The target is a YlbF family regulator with this sequence: MDIVERNVQILVSVIRQSSVYKEYKKQEEILSKQPELKDRVNRFRAGNYLAQREMEREHLFEKMDELVKESEELRKIPEVNAYLDAELALCRLIQKITRELTWGIGLDIPAL

The starting design is a 64-residue minibinder: MSEEELEKRKEKIRELIERNFLYKVADEMKKIMEETGGPLSAEEVIIALIRAQKKVERLESLLN

Here is the predicted structure of the unmutated complex.
């Protein structure tokens, strides 16, 4: 294992020991005990994914208003609220790490 | 709608955009794999991460 690979493994370990990651895993496990509820949440997540991938900008924001309403209804269930908060926090942590990594490397990528 | 309500709505939409980050990374990785016909190199993974992050930033700029 070279030095870069070793340091990546250390970073993964630090992420896995973070409170953000631990909370995500805890809430994911709790939600997984209710398969029908998990399926509802995953249909919401899939709808959000497809809208952002497929829809034209004008229609996208109208659809996102609908998705916000759907999210707020789902969040009335405490397990769902806790899961969605934990998922967002983990996504934001990974985004932060990605920005630090890519900014520090300074790779010149055409067509960006 | 009040200015406070509008800003709260924008933040909720921002949350929708940002929770999709890993899906956007997966999409960019898939596109590169289809173009090259093989597994990703380390450089290509970094490119996918950058492209996904730029897509998040672009969508968020449209909220302002």
């Amino acid at each position: 294992m070279d030095i870069v690979e070793r340091n990546v493994q250390i970073l993964v370990s630090v992420i896995r020991q973070s409170s953000v990651y631990k909370e995500y895993k805890k809430q994911e496990e709790i939600l997984s005990k209710q398969p029908e509820l998990k399926d509802r949440v995953n249909r919401f997540r899939a709808g959000n994914y497809l809208a952002q991938r497929e829809m034209e900008r004008e229609h996208l924001f109208e659809k996102m208003d609908e998705l916000v309403k759907e999210s707020e209804e789902l969040r009335k269930i405490p397990e769902v609220n806790a899961y969605l908060d934990a998922e967002l926090a983990l996504c934001r942590l990974i985004q932060k790490i990605t920005r630090e990594l890519t900014w520090g490397i300074g790779l010149d990528i055409p067509a960006l | 709608m009040s200015e406070e309500e509008l800003e709260k709505r924008k933040e909720k939409i921002r949350e929708l955009i940002e929770r999709n980050f890993l899906y956007k990374v997966a999409d960019e990785m898939k596109k590169i794999m289809e173009e090259t016909g093989g597994p990703l190199s380390a450089e290509e993974v970094i490119i996918a991460l950058i492209r996904a992050q730029k897509k998040v930033e672009r969508l968020e700029s449209l909220l302002n």

The site is mostly helical. The binder's first helix meets a hydrophobic patch around target F44, F61, M64 and V68, a more polar stretch at target N48, Y49 and Q52, and the helix bearing target R92, I94 and Q95. Its second helix reaches target T98, T102 and I109 at one end and target R57 and F61 at the other. All structures and binding effects here are predictions, not measurements, and may be mistaken. Each trial makes one mutation in the parent sequence, meaning the best design so far.

Problem 1. Binder E18, in the first helix, forms a salt bridge with target R92 and rests against target Q95. How does E to K at position 18 fare?

Solution. It ranks worse and is set aside. Lysine still touches target Q95, but the salt bridge is gone, as are those from binder E11 to target R92 and binder K12 to target E72. Placing a positive charge beside an arginine probably causes repulsion.

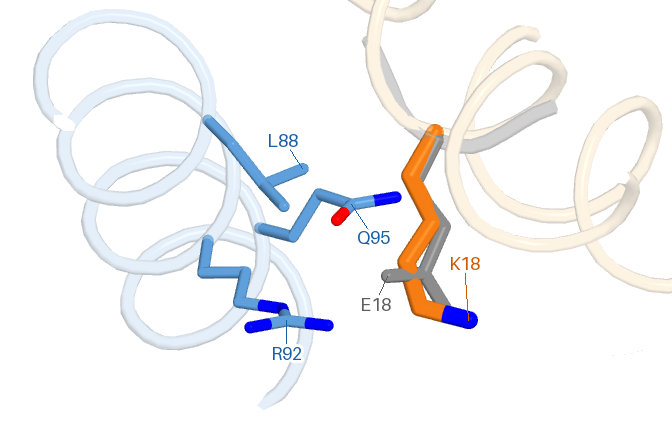
E to K at position 18, with the old side chain in gray, the new one in orange, and target L88, R92 and Q95 in blue. Dashes in these pictures mark polar contacts in a single prediction; only those that persist from model to model count as bonds in the text.

Problem 2. Binder E11, earlier in that helix, also pairs with target R92. What follows from E to D at position 11?

Solution. The ranking hardly moves, and E11 stays. The shorter aspartate makes no lasting contact with the target, which suggests that this salt bridge contributes little.

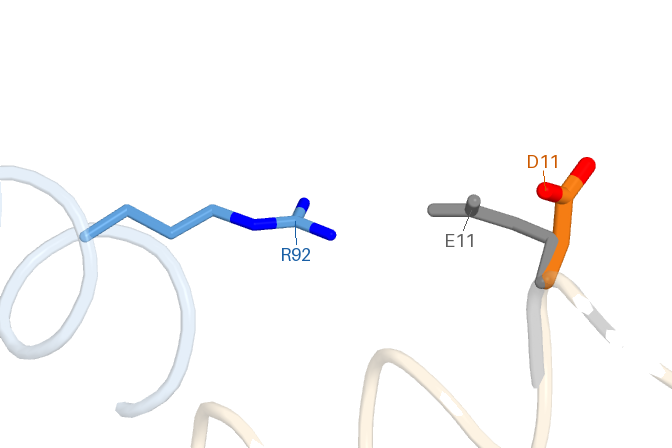
E to D at position 11, beside target R92.

Problem 3. In the first helix, binder F21 lies against target I94, Q95 and T98. What is the effect of F to D at position 21?

Solution. The mutation is computed to be highly unfavorable and is dropped. The variant cannot be placed reliably on the target, so its contacts are unknown. A likely cause is the cost of burying a charge beside hydrophobic target I94.

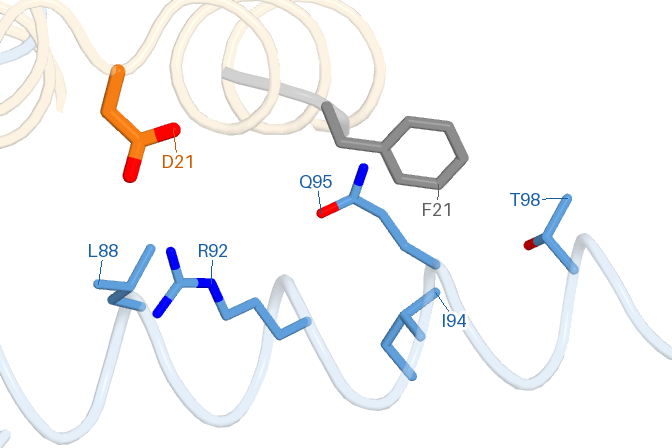
F to D at position 21, overlaid on the parent's pose, with target I94, Q95 and T98.

Problem 4. The neighboring binder residue, L22, touches target I94. Where does L to I at position 22 rank?

Solution. It ranks about level with the parent sequence, which is retained. Isoleucine touches target C91 instead, and binder N20 gains a hydrogen bond to target Q52. A hydrophobic side chain of the same size seems to serve equally well.

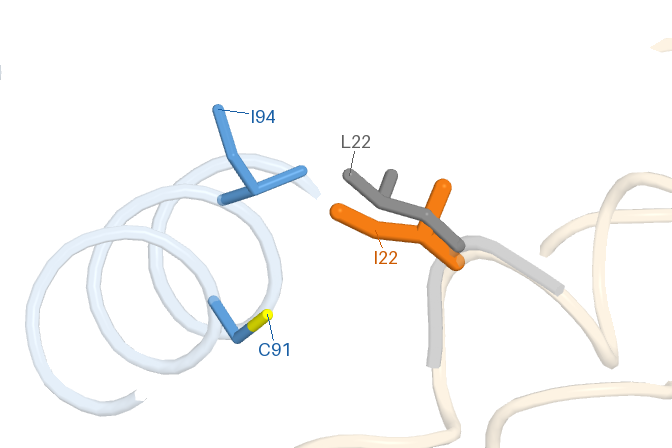
L to I at position 22, near target C91 and I94.

Problem 5. Binder L59, in the second helix, only grazes target Q52, L60 and F61. What does L to Y at position 59 do?

Solution. The variant comes out behind in the prediction, so L59 remains. Tyrosine lies against target Q52 and hydrogen bonds to its backbone. Binder N20 also gains a hydrogen bond to that residue, while binder R19 loses contact with target L88. These changes do not clearly explain the decline.

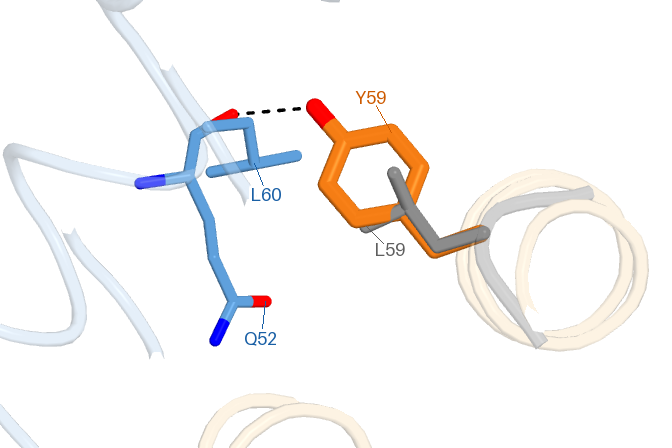
L to Y at position 59, with target Q52 and L60.

Problem 6. Near the end of the second helix, binder L62 contacts target R57 and F61. How does L to V at position 62 compare?

Solution. There is no appreciable change in rank, and L62 is kept. Valine reaches the same target residues, so a smaller hydrophobic group appears sufficient.

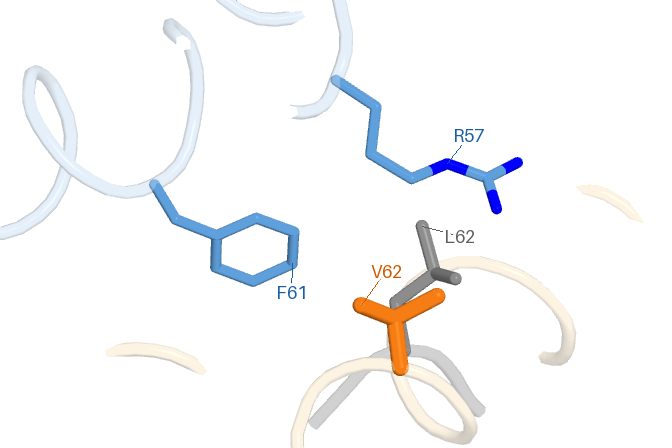
L to V at position 62, alongside target R57 and F61.

Problem 7. The ring of binder F21 meets target I94, Q95 and T98. What happens with F to A at position 21?

Solution. The two designs rank about the same, and the parent sequence stands. Alanine keeps only the contact with target Q95, while binder E18 gains packing against target R92. The ring is apparently dispensable, so the trouble with aspartate probably lies in its charge and polarity rather than its small size.

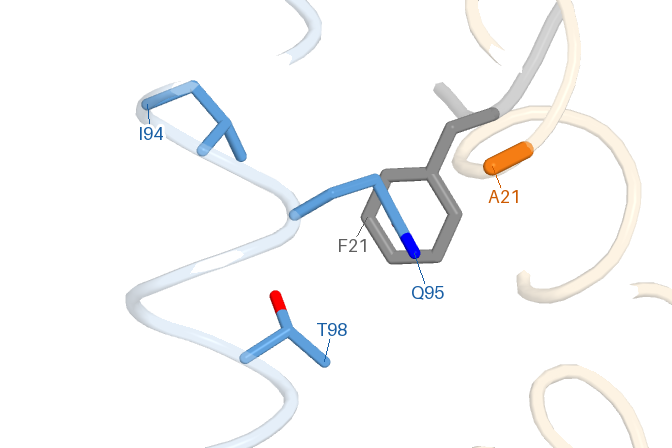
F to A at position 21, with target I94, Q95 and T98.

Problem 8. Binder N20, in the first helix, sits among target N48, Y49 and Q52 and hydrogen bonds to the backbone of target N48. How does N to S at position 20 fare?

Solution. It ranks better and becomes the parent sequence. Serine stays against target Y49 and hydrogen bonds to target Q52. Binder R9, F21 and Y23 gain contacts with target F61, C91 and R45, respectively, while binder I17, F21 and I47 lose theirs with target M64, T98 and I109. The smaller polar side chain may let the helix settle more comfortably while still supplying a hydrogen bond.

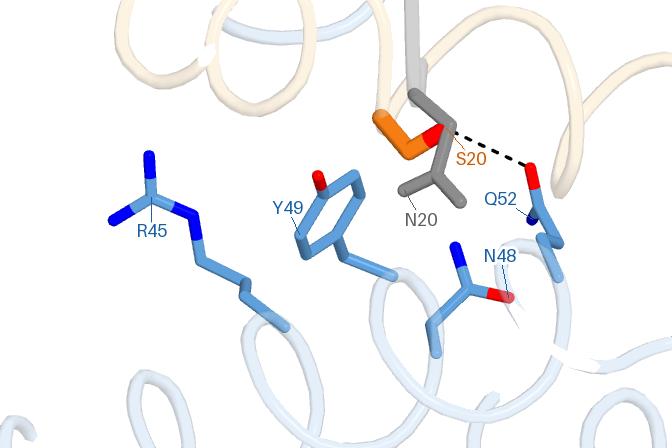
N to S at position 20, among target R45, N48, Y49 and Q52.

Problem 9. Farther along the first helix, binder D27 touches target Y49 and hydrogen bonds to it. What comes of D to E at position 27?

Solution. The mutation is computed to be about neutral and is not adopted. Glutamate preserves both interactions and reaches target R53 to form a salt bridge. Competition from water and the cost of ordering a longer side chain may offset that pairing.

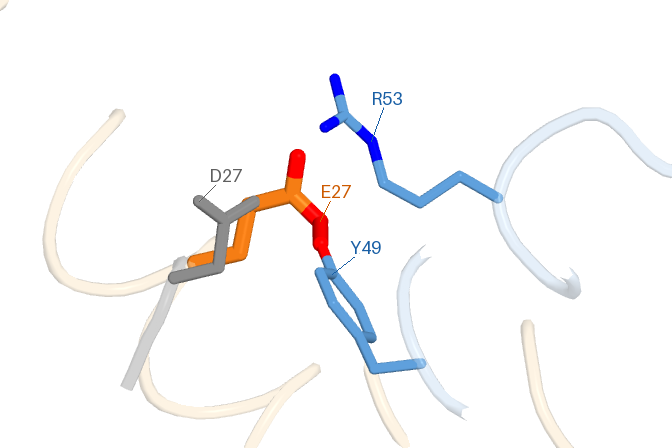
D to E at position 27, near target Y49 and R53.

Problem 10. Binder E18 still pairs with target R92 and touches target Q95. Where does E to Q at position 18 rank?

Solution. It comes out roughly even, leaving E18 in place. Glutamine hydrogen bonds to target R92 and remains against target Q95. A neutral polar partner seems adequate, which supports repulsion as the explanation for the lysine result.

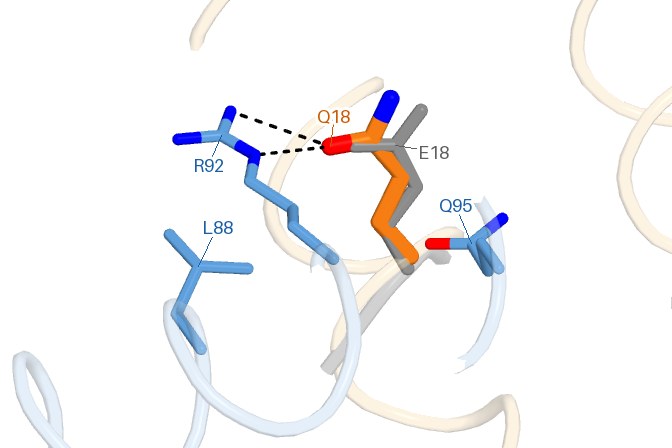
E to Q at position 18, with target L88, R92 and Q95.

Problem 11. Binder K10, in the first helix, makes only glancing contact with target F61. What is the effect of K to W at position 10?

Solution. The variant ranks neither higher nor lower, and K10 stays. Tryptophan finds no stable partner on the target. Small shifts elsewhere, such as binder L62 gaining contact with target F61 as binder R9 loses it, seem to cancel.

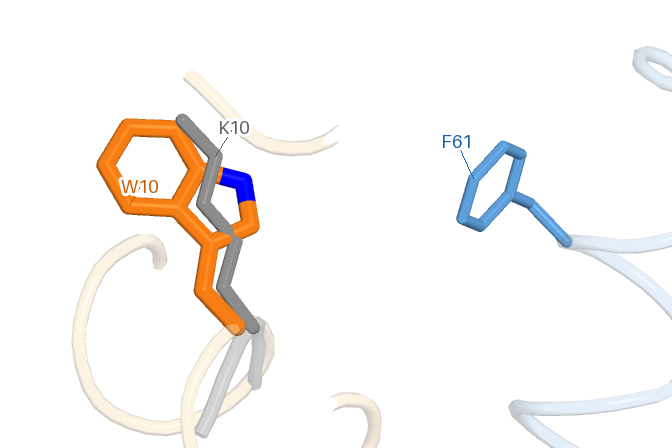
K to W at position 10, shown with target F61.

Problem 12. Binder K55, in the second helix, has no persistent contact with the target. What does K to E at position 55 do?

Solution. This variant comes out ahead in the prediction and is carried forward, together with S20. Glutamate itself only brushes target Q52. However, binder R58 now hydrogen bonds to the backbone of target M55, binder L59 touches that same loop residue, and binder L49 meets target T98, although binder L16 loses target F44. Reversing the charge near target R53 may help the second helix approach, though no direct salt bridge appears.

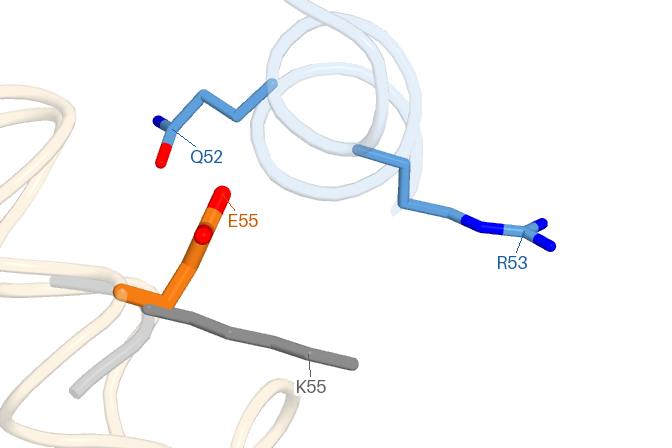
K to E at position 55, with target Q52 and R53.

Problem 13. Binder L22 now nestles against target L90, C91 and I94. How does L to W at position 22 compare?

Solution. It ranks far lower and is discarded. Tryptophan retains only target I94, and the contacts just gained by binder L49, R58 and L59 disappear. Since isoleucine is tolerated here, the bulky ring probably overfills the space and shifts the binder.

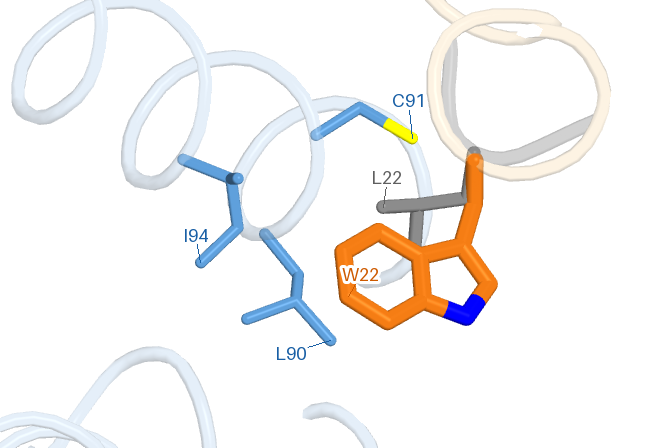
L to W at position 22, beside target L90, C91 and I94.

Problem 14. At the start of the second helix, binder A42 lies just within reach of target V4, E5 and V8. What follows from A to S at position 42?

Solution. The rank is essentially unchanged, so A42 remains. Serine makes contact with target E5, but a small polar group at this edge of the interface seems to add little.

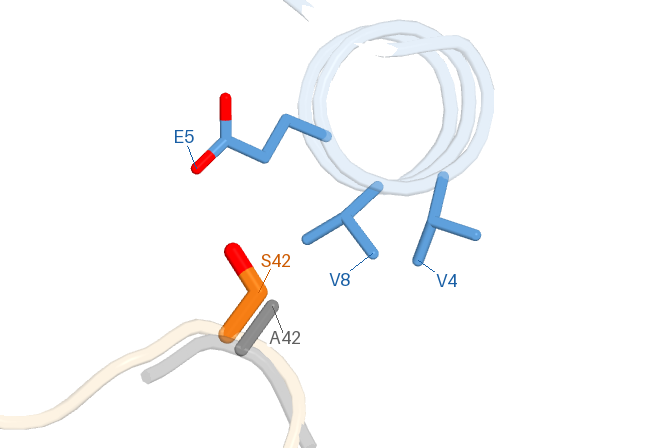
A to S at position 42, near target V4, E5 and V8.

Problem 15. In the current parent sequence, binder F21 touches target C91, I94 and Q95. What happens with F to Q at position 21?

Solution. The mutation is computed to be unfavorable and is not kept. Glutamine touches the same residues, but binder L22 and L49 lose contact with target I94 and T98, respectively, and binder Q53 loses its hydrogen bond to target Q95. Taken with alanine and aspartate, this suggests that nonpolar character matters more here than size.

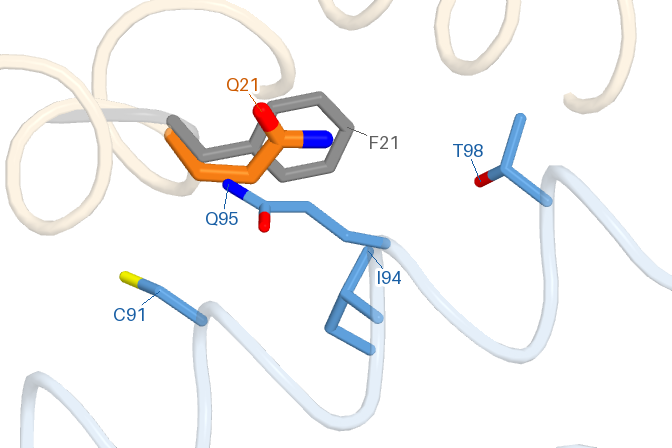
F to Q at position 21, with target C91, I94, Q95 and T98.

Problem 16. Binder R19, in the first helix, forms a salt bridge with target E87, hydrogen bonds to the backbone of target L84, and lies along target L84 and L88, close to target R75. How does R to S at position 19 fare?

Solution. It ranks higher and joins S20 and E55 in the parent sequence. Serine only skims target N48, E87, L88 and C91, while binder L16 regains target F44 and loses packing against target N48. Relief from crowding, or from repulsion by target R75, may outweigh the interactions that arginine supplies.

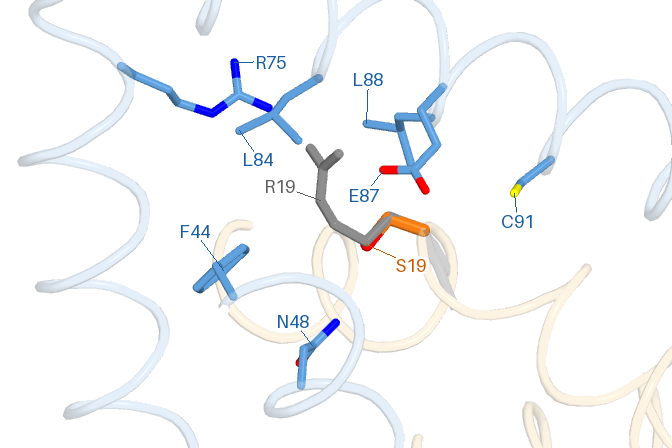
R to S at position 19, among target F44, N48, R75, L84, E87, L88 and C91.

Problem 17. With serine now next to it, binder E18 retains its salt bridge to target R92 and its contact with target Q95. What does E to Q at position 18 do in this setting?

Solution. Again it ranks about the same, and E18 is retained. Glutamine substitutes a hydrogen bond to target R92 and still touches target Q95. The negative charge appears optional with either neighbor.

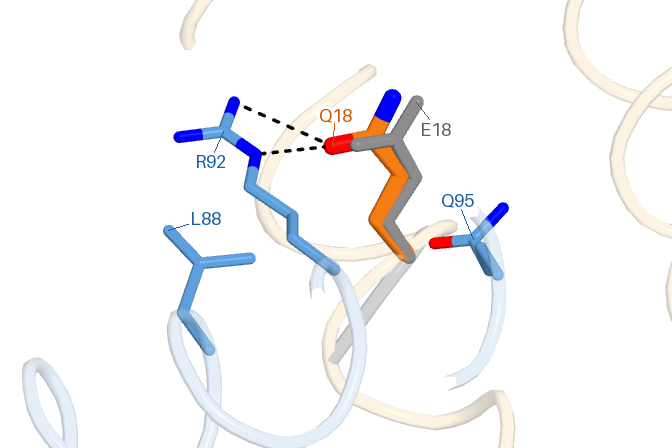
E to Q at position 18, alongside target L88, R92 and Q95.

Problem 18. Binder Y23, in the first helix, leans on target R45 and Y49. Where does Y to Q at position 23 rank?

Solution. The prediction is close to a tie, and Y23 stays. Glutamine keeps the contact with target Y49 and hydrogen bonds to the backbone of target R45, which plausibly compensates for the lost ring.

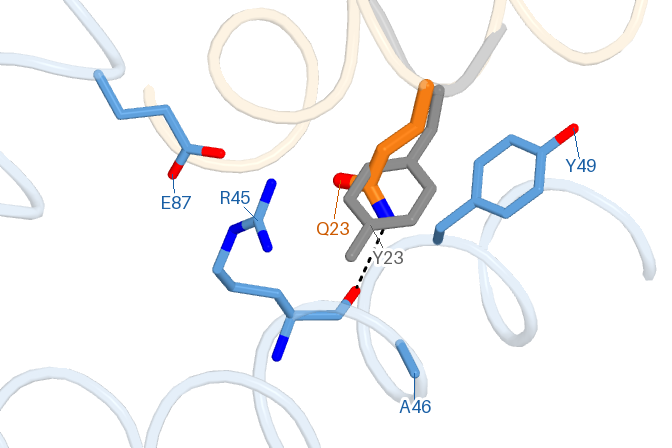
Y to Q at position 23, with target R45, A46, Y49 and E87.

The best design overall combines R to S at position 19, N to S at position 20 and K to E at position 55. It ranks far better than the start, and its interface is predicted with confidence.

Its sequence is: MSEEELEKRKEKIRELIESSFLYKVADEMKKIMEETGGPLSAEEVIIALIRAQKEVERLESLLN

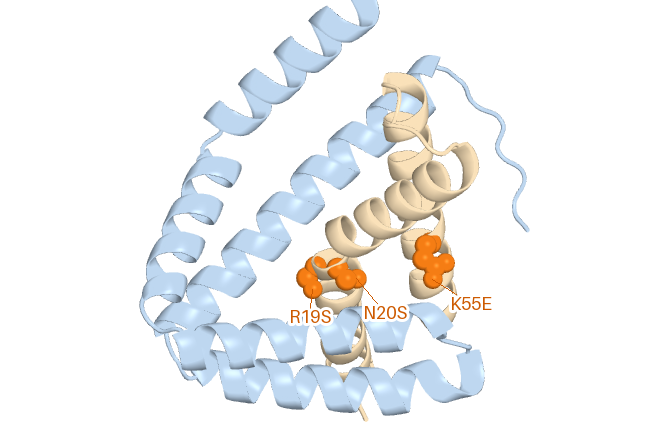
The whole final complex, with the target in pale blue, the binder in pale orange, and the changed binder side chains S19, S20 and E55 as orange spheres.

The predictions favor a binder that covers two hydrophobic areas with its first helix. Binder I13 and L16 together cover target F44, F61, M64, L67 and V68, although no trial tests them. Binder F21 and L22 cover the area around target L90, C91 and I94. Position 21 does best with a nonpolar side chain, large or small, and position 22 with a medium aliphatic one. The second helix extends the modelled interface through binder L49, I50 and Q53 on one side and binder R58, L59, L62 and L63 on the other.

Around this core, the predictions favor small, polar serine at binder positions 19 and 20, glutamate or glutamine at position 18 to partner target R92, and glutamate over lysine at position 55. Binder positions 10, 11, 23, 27, 42 and 62 tolerate the substitutions tried. For predicted binding, the choices to avoid are lysine at position 18, aspartate or glutamine at 21, tryptophan at 22 and tyrosine at 59. Suitable size, polarity and local charge appear to matter more on this target than an added hydrogen bond or salt bridge.